# Side-chain replacements in a nanobody against a Lokiarchaeota Roadblock/LAMTOR2 protein

A phenylalanine in a loop was the only aromatic residue of the site studied here, on a Roadblock/LAMTOR2 domain-containing protein from Candidatus Lokiarchaeota archaeon. Around it lay a mixture of charged loop residues and aliphatic helical ones. The binder was a 120-residue nanobody.

Target sequence: MKDVINSTQICNFLDDVEHNFPNFVAAVISDSDGLPIGSKIPKGFQYQENILALEAITREKGFLENSNYIKVKVALNEDKSVRLLLLLNKPKNYLNGFKNLKRIVQRQMLF

Starting nanobody: QVQLQESGGGLVQAGGSLRLSCAASGSISSILYAGWYRQAPGKEREQVAGILANGRTFYADSVKGRFTISRDNDTVYLQMNSLKPEDTAVYYCAALIVRGRGGGSKSWYWGQGTQVTVSS

Here is the predicted structure of the unmutated complex.
Amino acid sequence: MKDVINSTQICNFLDDVEHNFPNFVAAVISDSDGLPIGSKIPKGFQYQENILALEAITREKGFLENSNYIKVKVALNEDKSVRLLLLLNKPKNYLNGFKNLKRIVQRQMLF
Amino acid sequence: QVQLQESGGGLVQAGGSLRLSCAASGSISSILYAGWYRQAPGKEREQVAGILANGRTFYADSVKGRFTISRDNDTVYLQMNSLKPEDTAVYYCAALIVRGRGGGSKSWYWGQGTQVTVSS
């Protein structure tokens, strides 16, 4: 199970995340070294996948600190070695989206 | 506590070369990524080059083959060859730096910038 990460399963996970946020912009899954594991990024986006993967593991003073995006950073496993960065457009109320994100993260078995 | 200091900027004729340096100082456990960014008047800041801790490099298309990023311990270099007037900008060093033990705090730091001016 852990030895093979299915790219389809990662895509399905990211699609589920996107579905729960109408203001979704981009998402990147990163390992603890800032290397991307998977992503969903629009064509021509101003930030490259590698920068977003590094942002996902950044705790303070992020690269995108001055951007207009809402940056959501979530650990995907118990030892926090796999992290999600979720970028959202500037919001209205998102309470249902965050509840659903918590559920999706808790129920997935990929990481 | 952590500071990045750029140096090596200046005025150079088109076709010339400059070498920029960025020295990181302070309480540093490691540098996960370092890069050079530039901003010309009236333009947005853009990535020029970057280097990961494992040595993997990234370059903007506009500088590929002319610029080389490298790293020696806590100093990051940008060798700029075949300079063009459109390379004129303030160049900034930026790094994702780990402070503390066990992969503690990971934060981005920026230098104050160094001016590069390429005359035709």

All structures and outcomes came from computational modelling, and none was measured. Numbering runs sequentially along each chain rather than following an antibody scheme, and residues are the binder's unless marked as the target's.

Initially, binder Y33, L52, L96 and W108 gathered around target L54, while Y37, W108 and W110 met target F63. Each round applied several replacements to the template, the best design so far, so their individual effects could only be inferred.

## Round 1

S29R + A53P + F58E + K106L was predicted to bind far worse than the starting template. F58 had rested against target N50, and K106 against target I57. Losing the ring or stiffening CDR2 with proline may have hurt, but the variant could not be placed reliably.

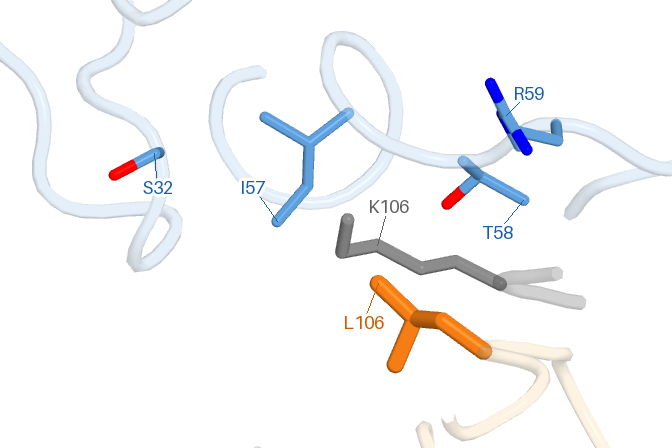
K106L near target I57, T58 and R59, with the old side chain gray, the new one orange and target residues blue. Throughout, dashed lines are the polar contacts of just the one model drawn; only those that persist from model to model count as bonds in the text.

## Round 2

L52K + S105D + K106F scored far below the template, with no dependable pose. Lysine put a charge where L52 had met the nonpolar target L54, and aspartate risked repulsion from target E60, which S105 had grazed.

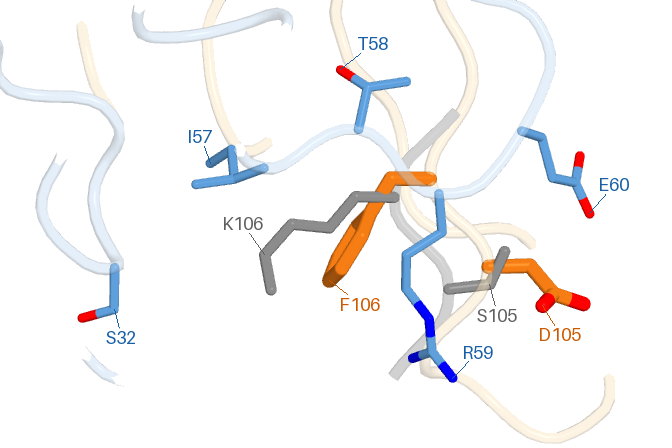
K106F and S105D beside target residues I57 to E60.

## Round 3

L52G + K106W + S107Y was a much poorer predicted binder. Glycine removed the side chain touching target L54, while two large rings entered the CDR3 segment hydrogen-bonded to the backbone of target R59 and E60. Their placement remained uncertain.

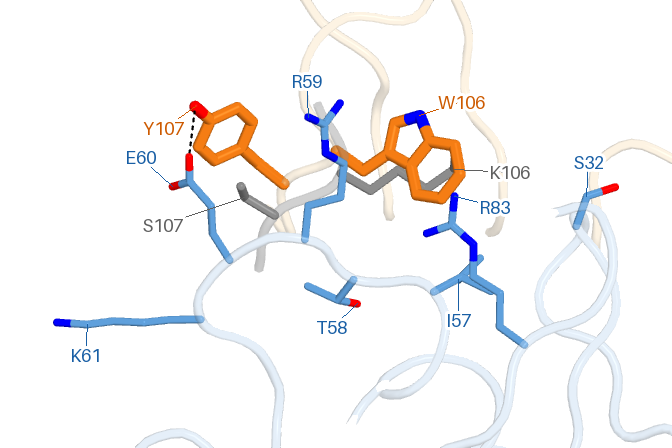
K106W and S107Y with target I57 to K61 and R83.

## Round 4

Y33N + L96A + K106D was predicted to weaken binding and gave no trustworthy pose. Y33 had covered target I51 and L54, and L96 had reached target L54, I57 and T58. Shrinking both plausibly left this hydrophobic surface poorly covered.

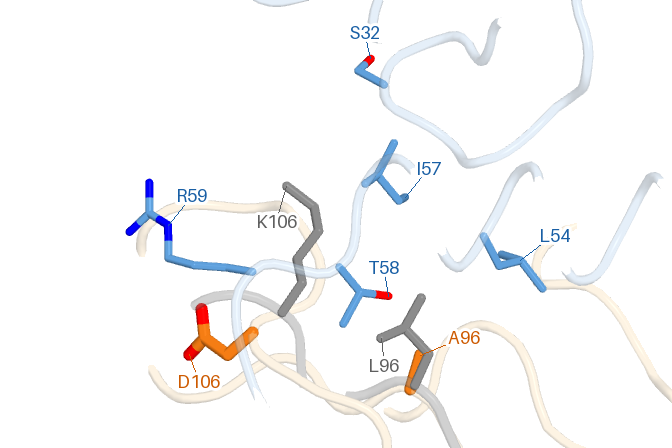
K106D and L96A laid onto the template's pose, near target L54, I57 and R59.

## Round 5

Y33R + S105F + Y109P scored well below the template, and its orientation was unresolved. Arginine replaced the ring lying against target I51 and L54 with a charged group. Positions 105 and 109 had made only slight contact, although proline could have distorted CDR3.

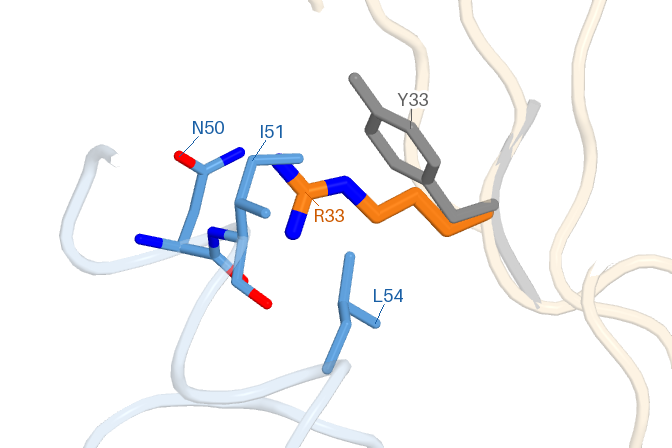
Y33R superimposed on the template's pose, with target N50, I51 and L54.

## Round 6

L96I + S105H + S107F was predicted to bind worse. Phenylalanine could not reproduce the hydrogen bond from S107 to the backbone of target E60, and isoleucine altered the shape presented to target L54, I57 and T58. No reliable model emerged to distinguish these effects.

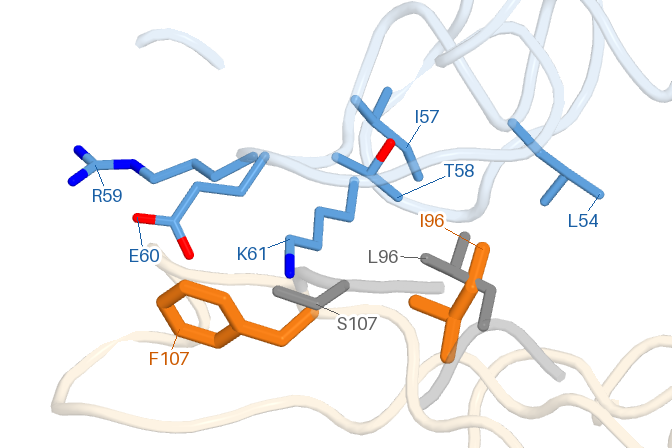
L96I and S107F near target L54 and I57 to K61.

## Round 7

I97V + S105T + K106D + W108R was a better predicted binder and became the template. R108 gave up the tryptophan's contacts with target L54 and T58, but kept the backbone pairing with target K61 and contact with target F63. It added a salt bridge to target E65 and a hydrogen bond to the backbone of target G62.

D106 lost the lysine's contact with target I57 but hydrogen-bonded to the backbone of target R59 and E60. T105 formed a hydrogen bond with target E60, while V97 made no lasting contact. Elsewhere, Y33 shifted from target I51 to F63, and Q47 engaged target N50 and I51. Polar pairing with the loop apparently outweighed the lost packing, suggesting that K106D had not been the problem in round 4.

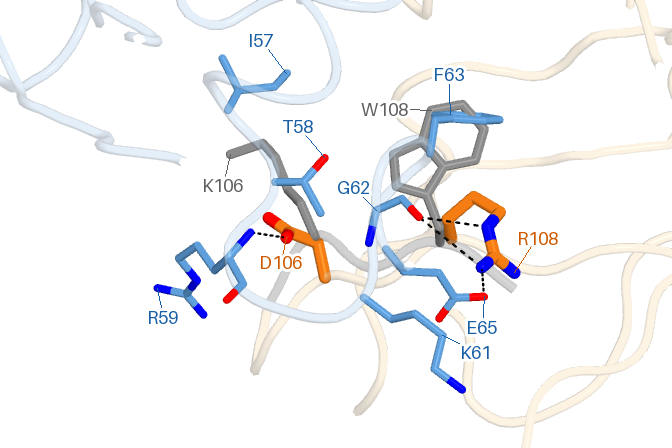
W108R and K106D among target R59, K61, G62, F63 and E65.

## Round 8

L32R + Y33E + L96I + G103L was predicted to bind far worse than the new template. No pose was well supported, but glutamate seemed ill suited to replace Y33 against the nonpolar target L54 and F63. L96 had touched target T58, whereas L32 and G103 had been peripheral.

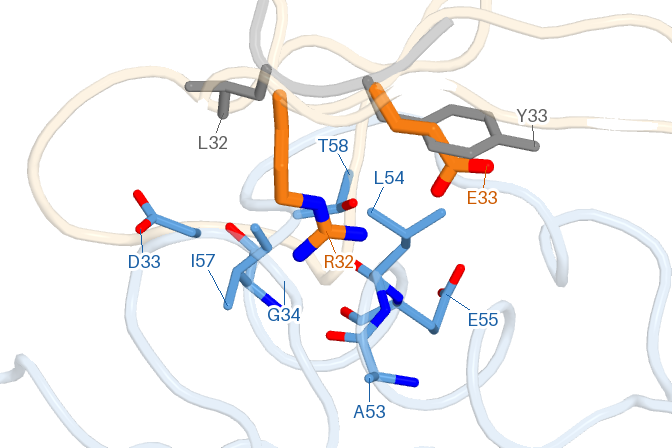
L32R and Y33E overlaid on the template's pose, near target D33, L54 and I57.

## Round 9

Y33T + R56V + F58W scored far below the template and could not be positioned with confidence. Threonine was probably too short to span target L54 and F63. The other replacements reshaped CDR2 side chains that had contacted target L35 and N50.

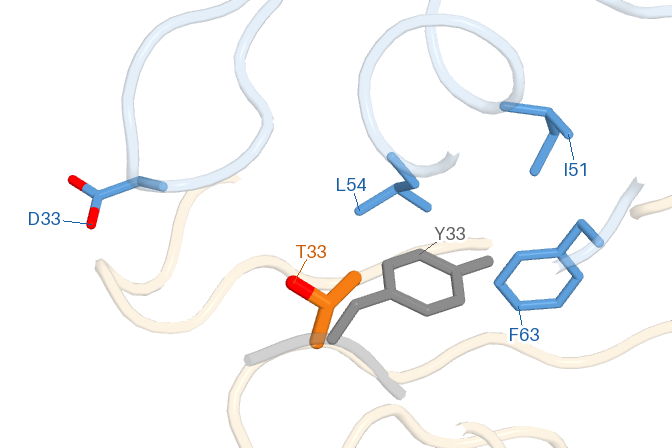
Y33T placed on the template's pose, with target I51, L54 and F63.

## Round 10

L32K + R56H + S107K was predicted to strengthen binding greatly, and all three were carried forward. Where L32 had only brushed target D33, K32 hydrogen-bonded to the backbone of target I57. H56 preserved the contact with target L35, K107 lay against target K61, and D106 gained a backbone bond to target K61.

Both lysines approached like charges, K32 near target R59 and K107 near target K61. The added hydrogen bonds may have compensated, and flexible lysines can turn their charges toward solvent.

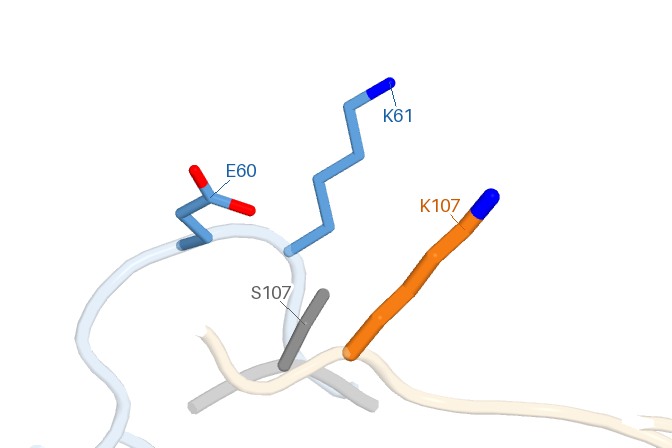
S107K beside target E60 and K61.

## Round 11

K32L + T105S + D106L + R108W was a far poorer predicted binder, with no settled pose. The side chains of K32, D106 and R108 had bonded to the target backbone or to target E65. Their hydrophobic replacements could do neither, which probably cost the interface its polar anchors.

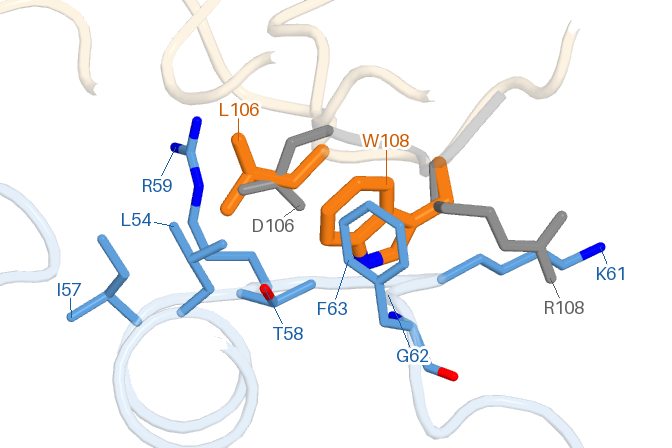
D106L and R108W laid onto the template's pose, near target L54, R59 and F63.

## Round 12

N54D + V98I + D106L + R108W also scored far below the template and lacked a credible pose. Keeping K32 and T105 thus did not rescue the hydrophobic pair at 106 and 108. N54D, however, added a possible repulsion from target D33, which N54 had touched.

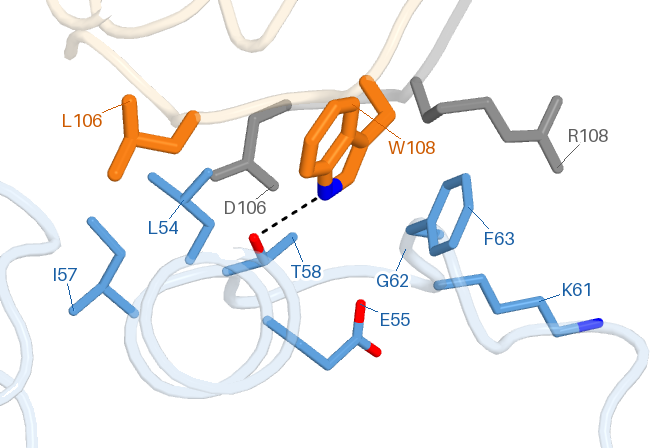
R108W and D106L with target L54, I57, T58, K61 and F63.

## Round 13

A94F + T105W + D106H was predicted to weaken binding sharply. A94 had sat against target F63 and T105 against target E60, where large rings may not have fitted. Histidine also displaced the carboxylate bonded to the target backbone. The resulting contacts could not be established.

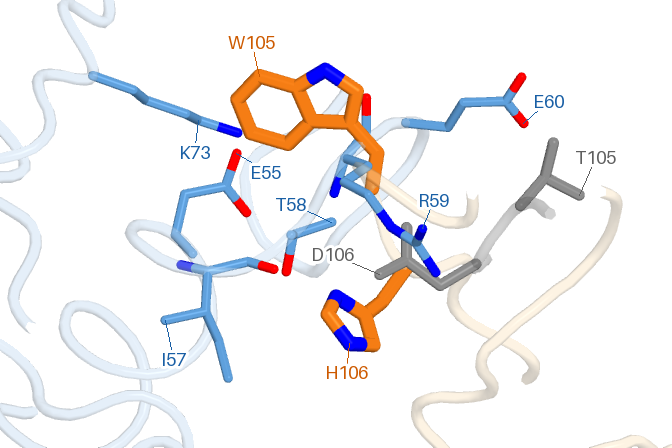
D106H and T105W superimposed on the template's pose, beside target I57 to E60.

## Round 14

Y33H + L52E + R99M was predicted to bind much worse, and its placement was unreliable. Histidine offered target L54 and F63 a smaller, more polar ring, while glutamate brought charge to the contact with target G34 and L35. R99 had only skimmed target E60.

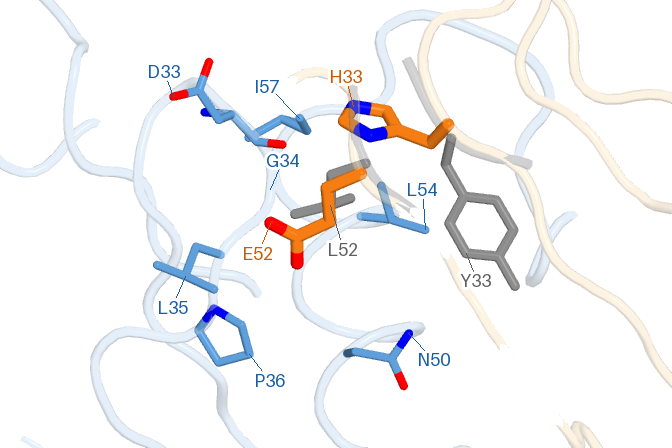
Y33H and L52E overlaid on the template's pose, near target G34, L35 and L54.

## Round 15

N54S + G100S + R101G scored above the template and replaced it. S54 touched target D33 as N54 had, and positions 100 and 101 made no steady contact before or after. Q47 lost its contact with target I51. The contacts did not explain the gain.

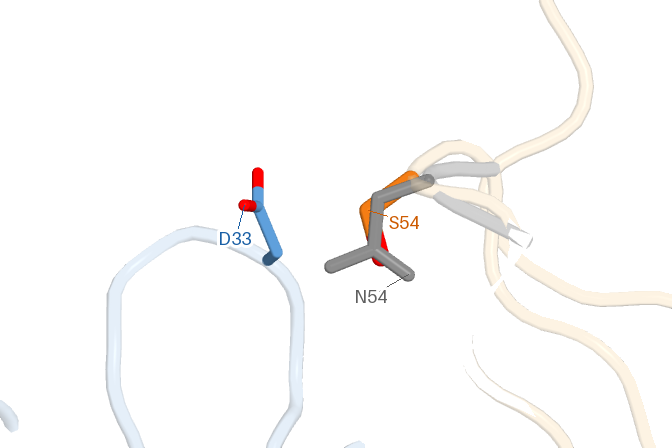
N54S next to target D33.

## Round 16

T105S + D106L + K107S was a much poorer predicted binder, although R108 remained. S105 still touched target E60, and S107 moved from target K61 to E60. L106 reached target I57 and kept a backbone bond with target E60, but the aspartate's side-chain hydrogen bonds and the pairing with target K61 disappeared.

K32 also exchanged its bond to target I57 for a salt bridge with target D33, and F58 left target L35. The new contacts apparently could not make up for the weakened loop pairing.

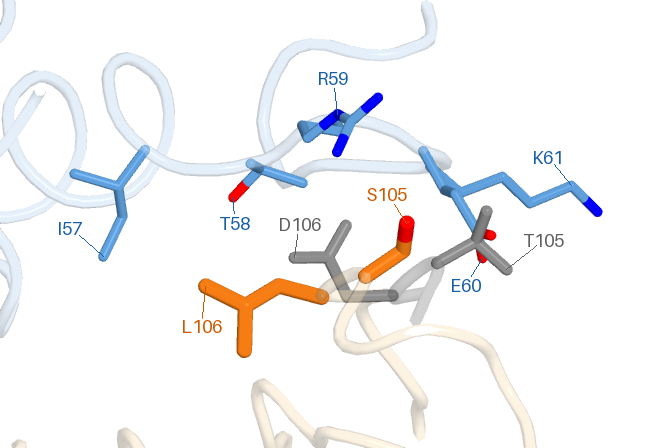
D106L and T105S alongside target I57 to K61.

## Round 17

K32F + L52M + S54R + K107Y scored far below the template, without a convincing pose. Phenylalanine could not supply the hydrogen bond from K32 to target I57. The other replacements changed the fit against target G34, L35 and L54 at position 52, and added bulk beside target D33 and K61.

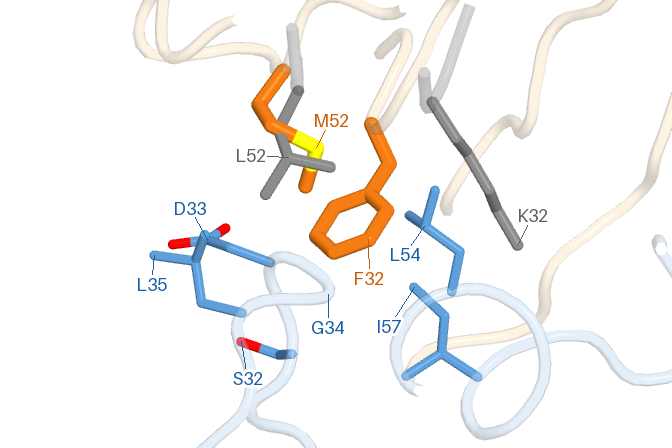
L52M and K32F near target D33, L35, L54 and I57.

## Round 18

L52N + F58Y + G104P + D106T was predicted to bind far worse, and its pose stayed in doubt. Asparagine made the contact with target L35 and L54 polar, and tyrosine added a hydroxyl near target P36 and N50. Proline constrained a backbone that had hydrogen-bonded to target R59, while threonine removed the carboxylate at 106.

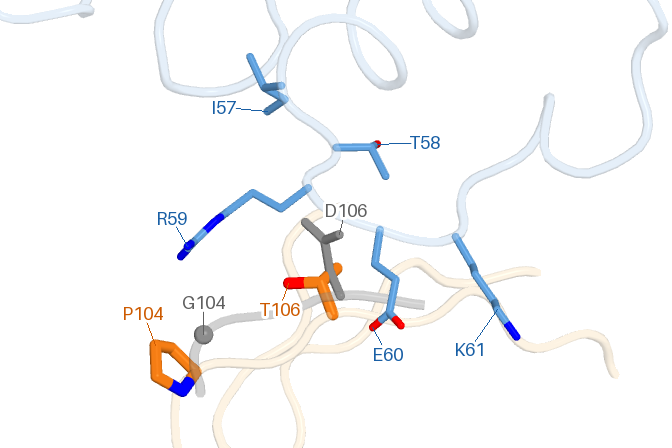
D106T and G104P placed on the template's pose, beside target I57 to K61.

## The final design and the target's preferences

The best design was that of round 15, which also carried the replacements of rounds 7 and 10. It was predicted to bind far better than the starting nanobody, through a confidently modelled interface.

Final nanobody: QVQLQESGGGLVQAGGSLRLSCAASGSISSIKYAGWYRQAPGKEREQVAGILASGHTFYADSVKGRFTISRDNDTVYLQMNSLKPEDTAVYYCAALVVRSGGGGTDKRYWGQGTQVTVSS

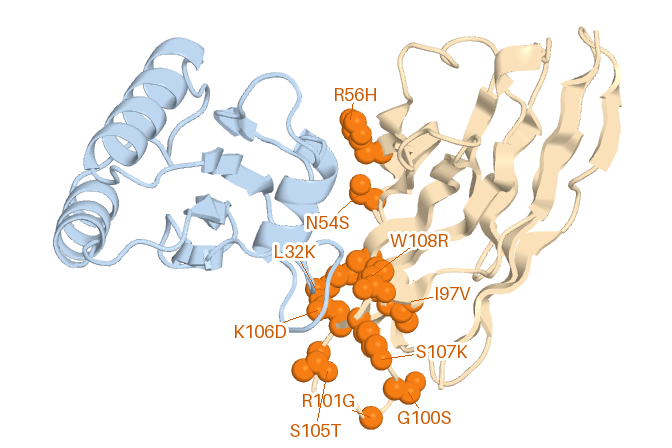
The final complex, with the target pale blue, the binder pale orange and side chains that differ from the start as orange spheres.

The predictions favored a polar CDR3 paired with the target loop from R59 to E65. Binder D106 offered a short hydrogen-bond acceptor to the loop's backbone, and R108 a long cation reaching target E65, with G104, T105 and K107 alongside. K32 supplied a donor to the backbone of target I57, and R99 formed a salt bridge with target E60.

Beside this polar network, the models favored keeping the original nonpolar contacts: Y33 across target L54 and F63, L52 against target G34, L35 and L54, and F58 against target L35, P36 and N50. Y37, W110 and the small A94 completed the cover of target F63.

Every variant that replaced Y33, L52 or F58 scored lower, as did every one that removed D106 or introduced a ring at positions 105 to 107. Although none of these replacements was tested alone, the predictions favored avoiding charge or lost bulk on the hydrophobic patch, and avoiding large or hydrophobic side chains in place of those hydrogen-bonded to the target's loop.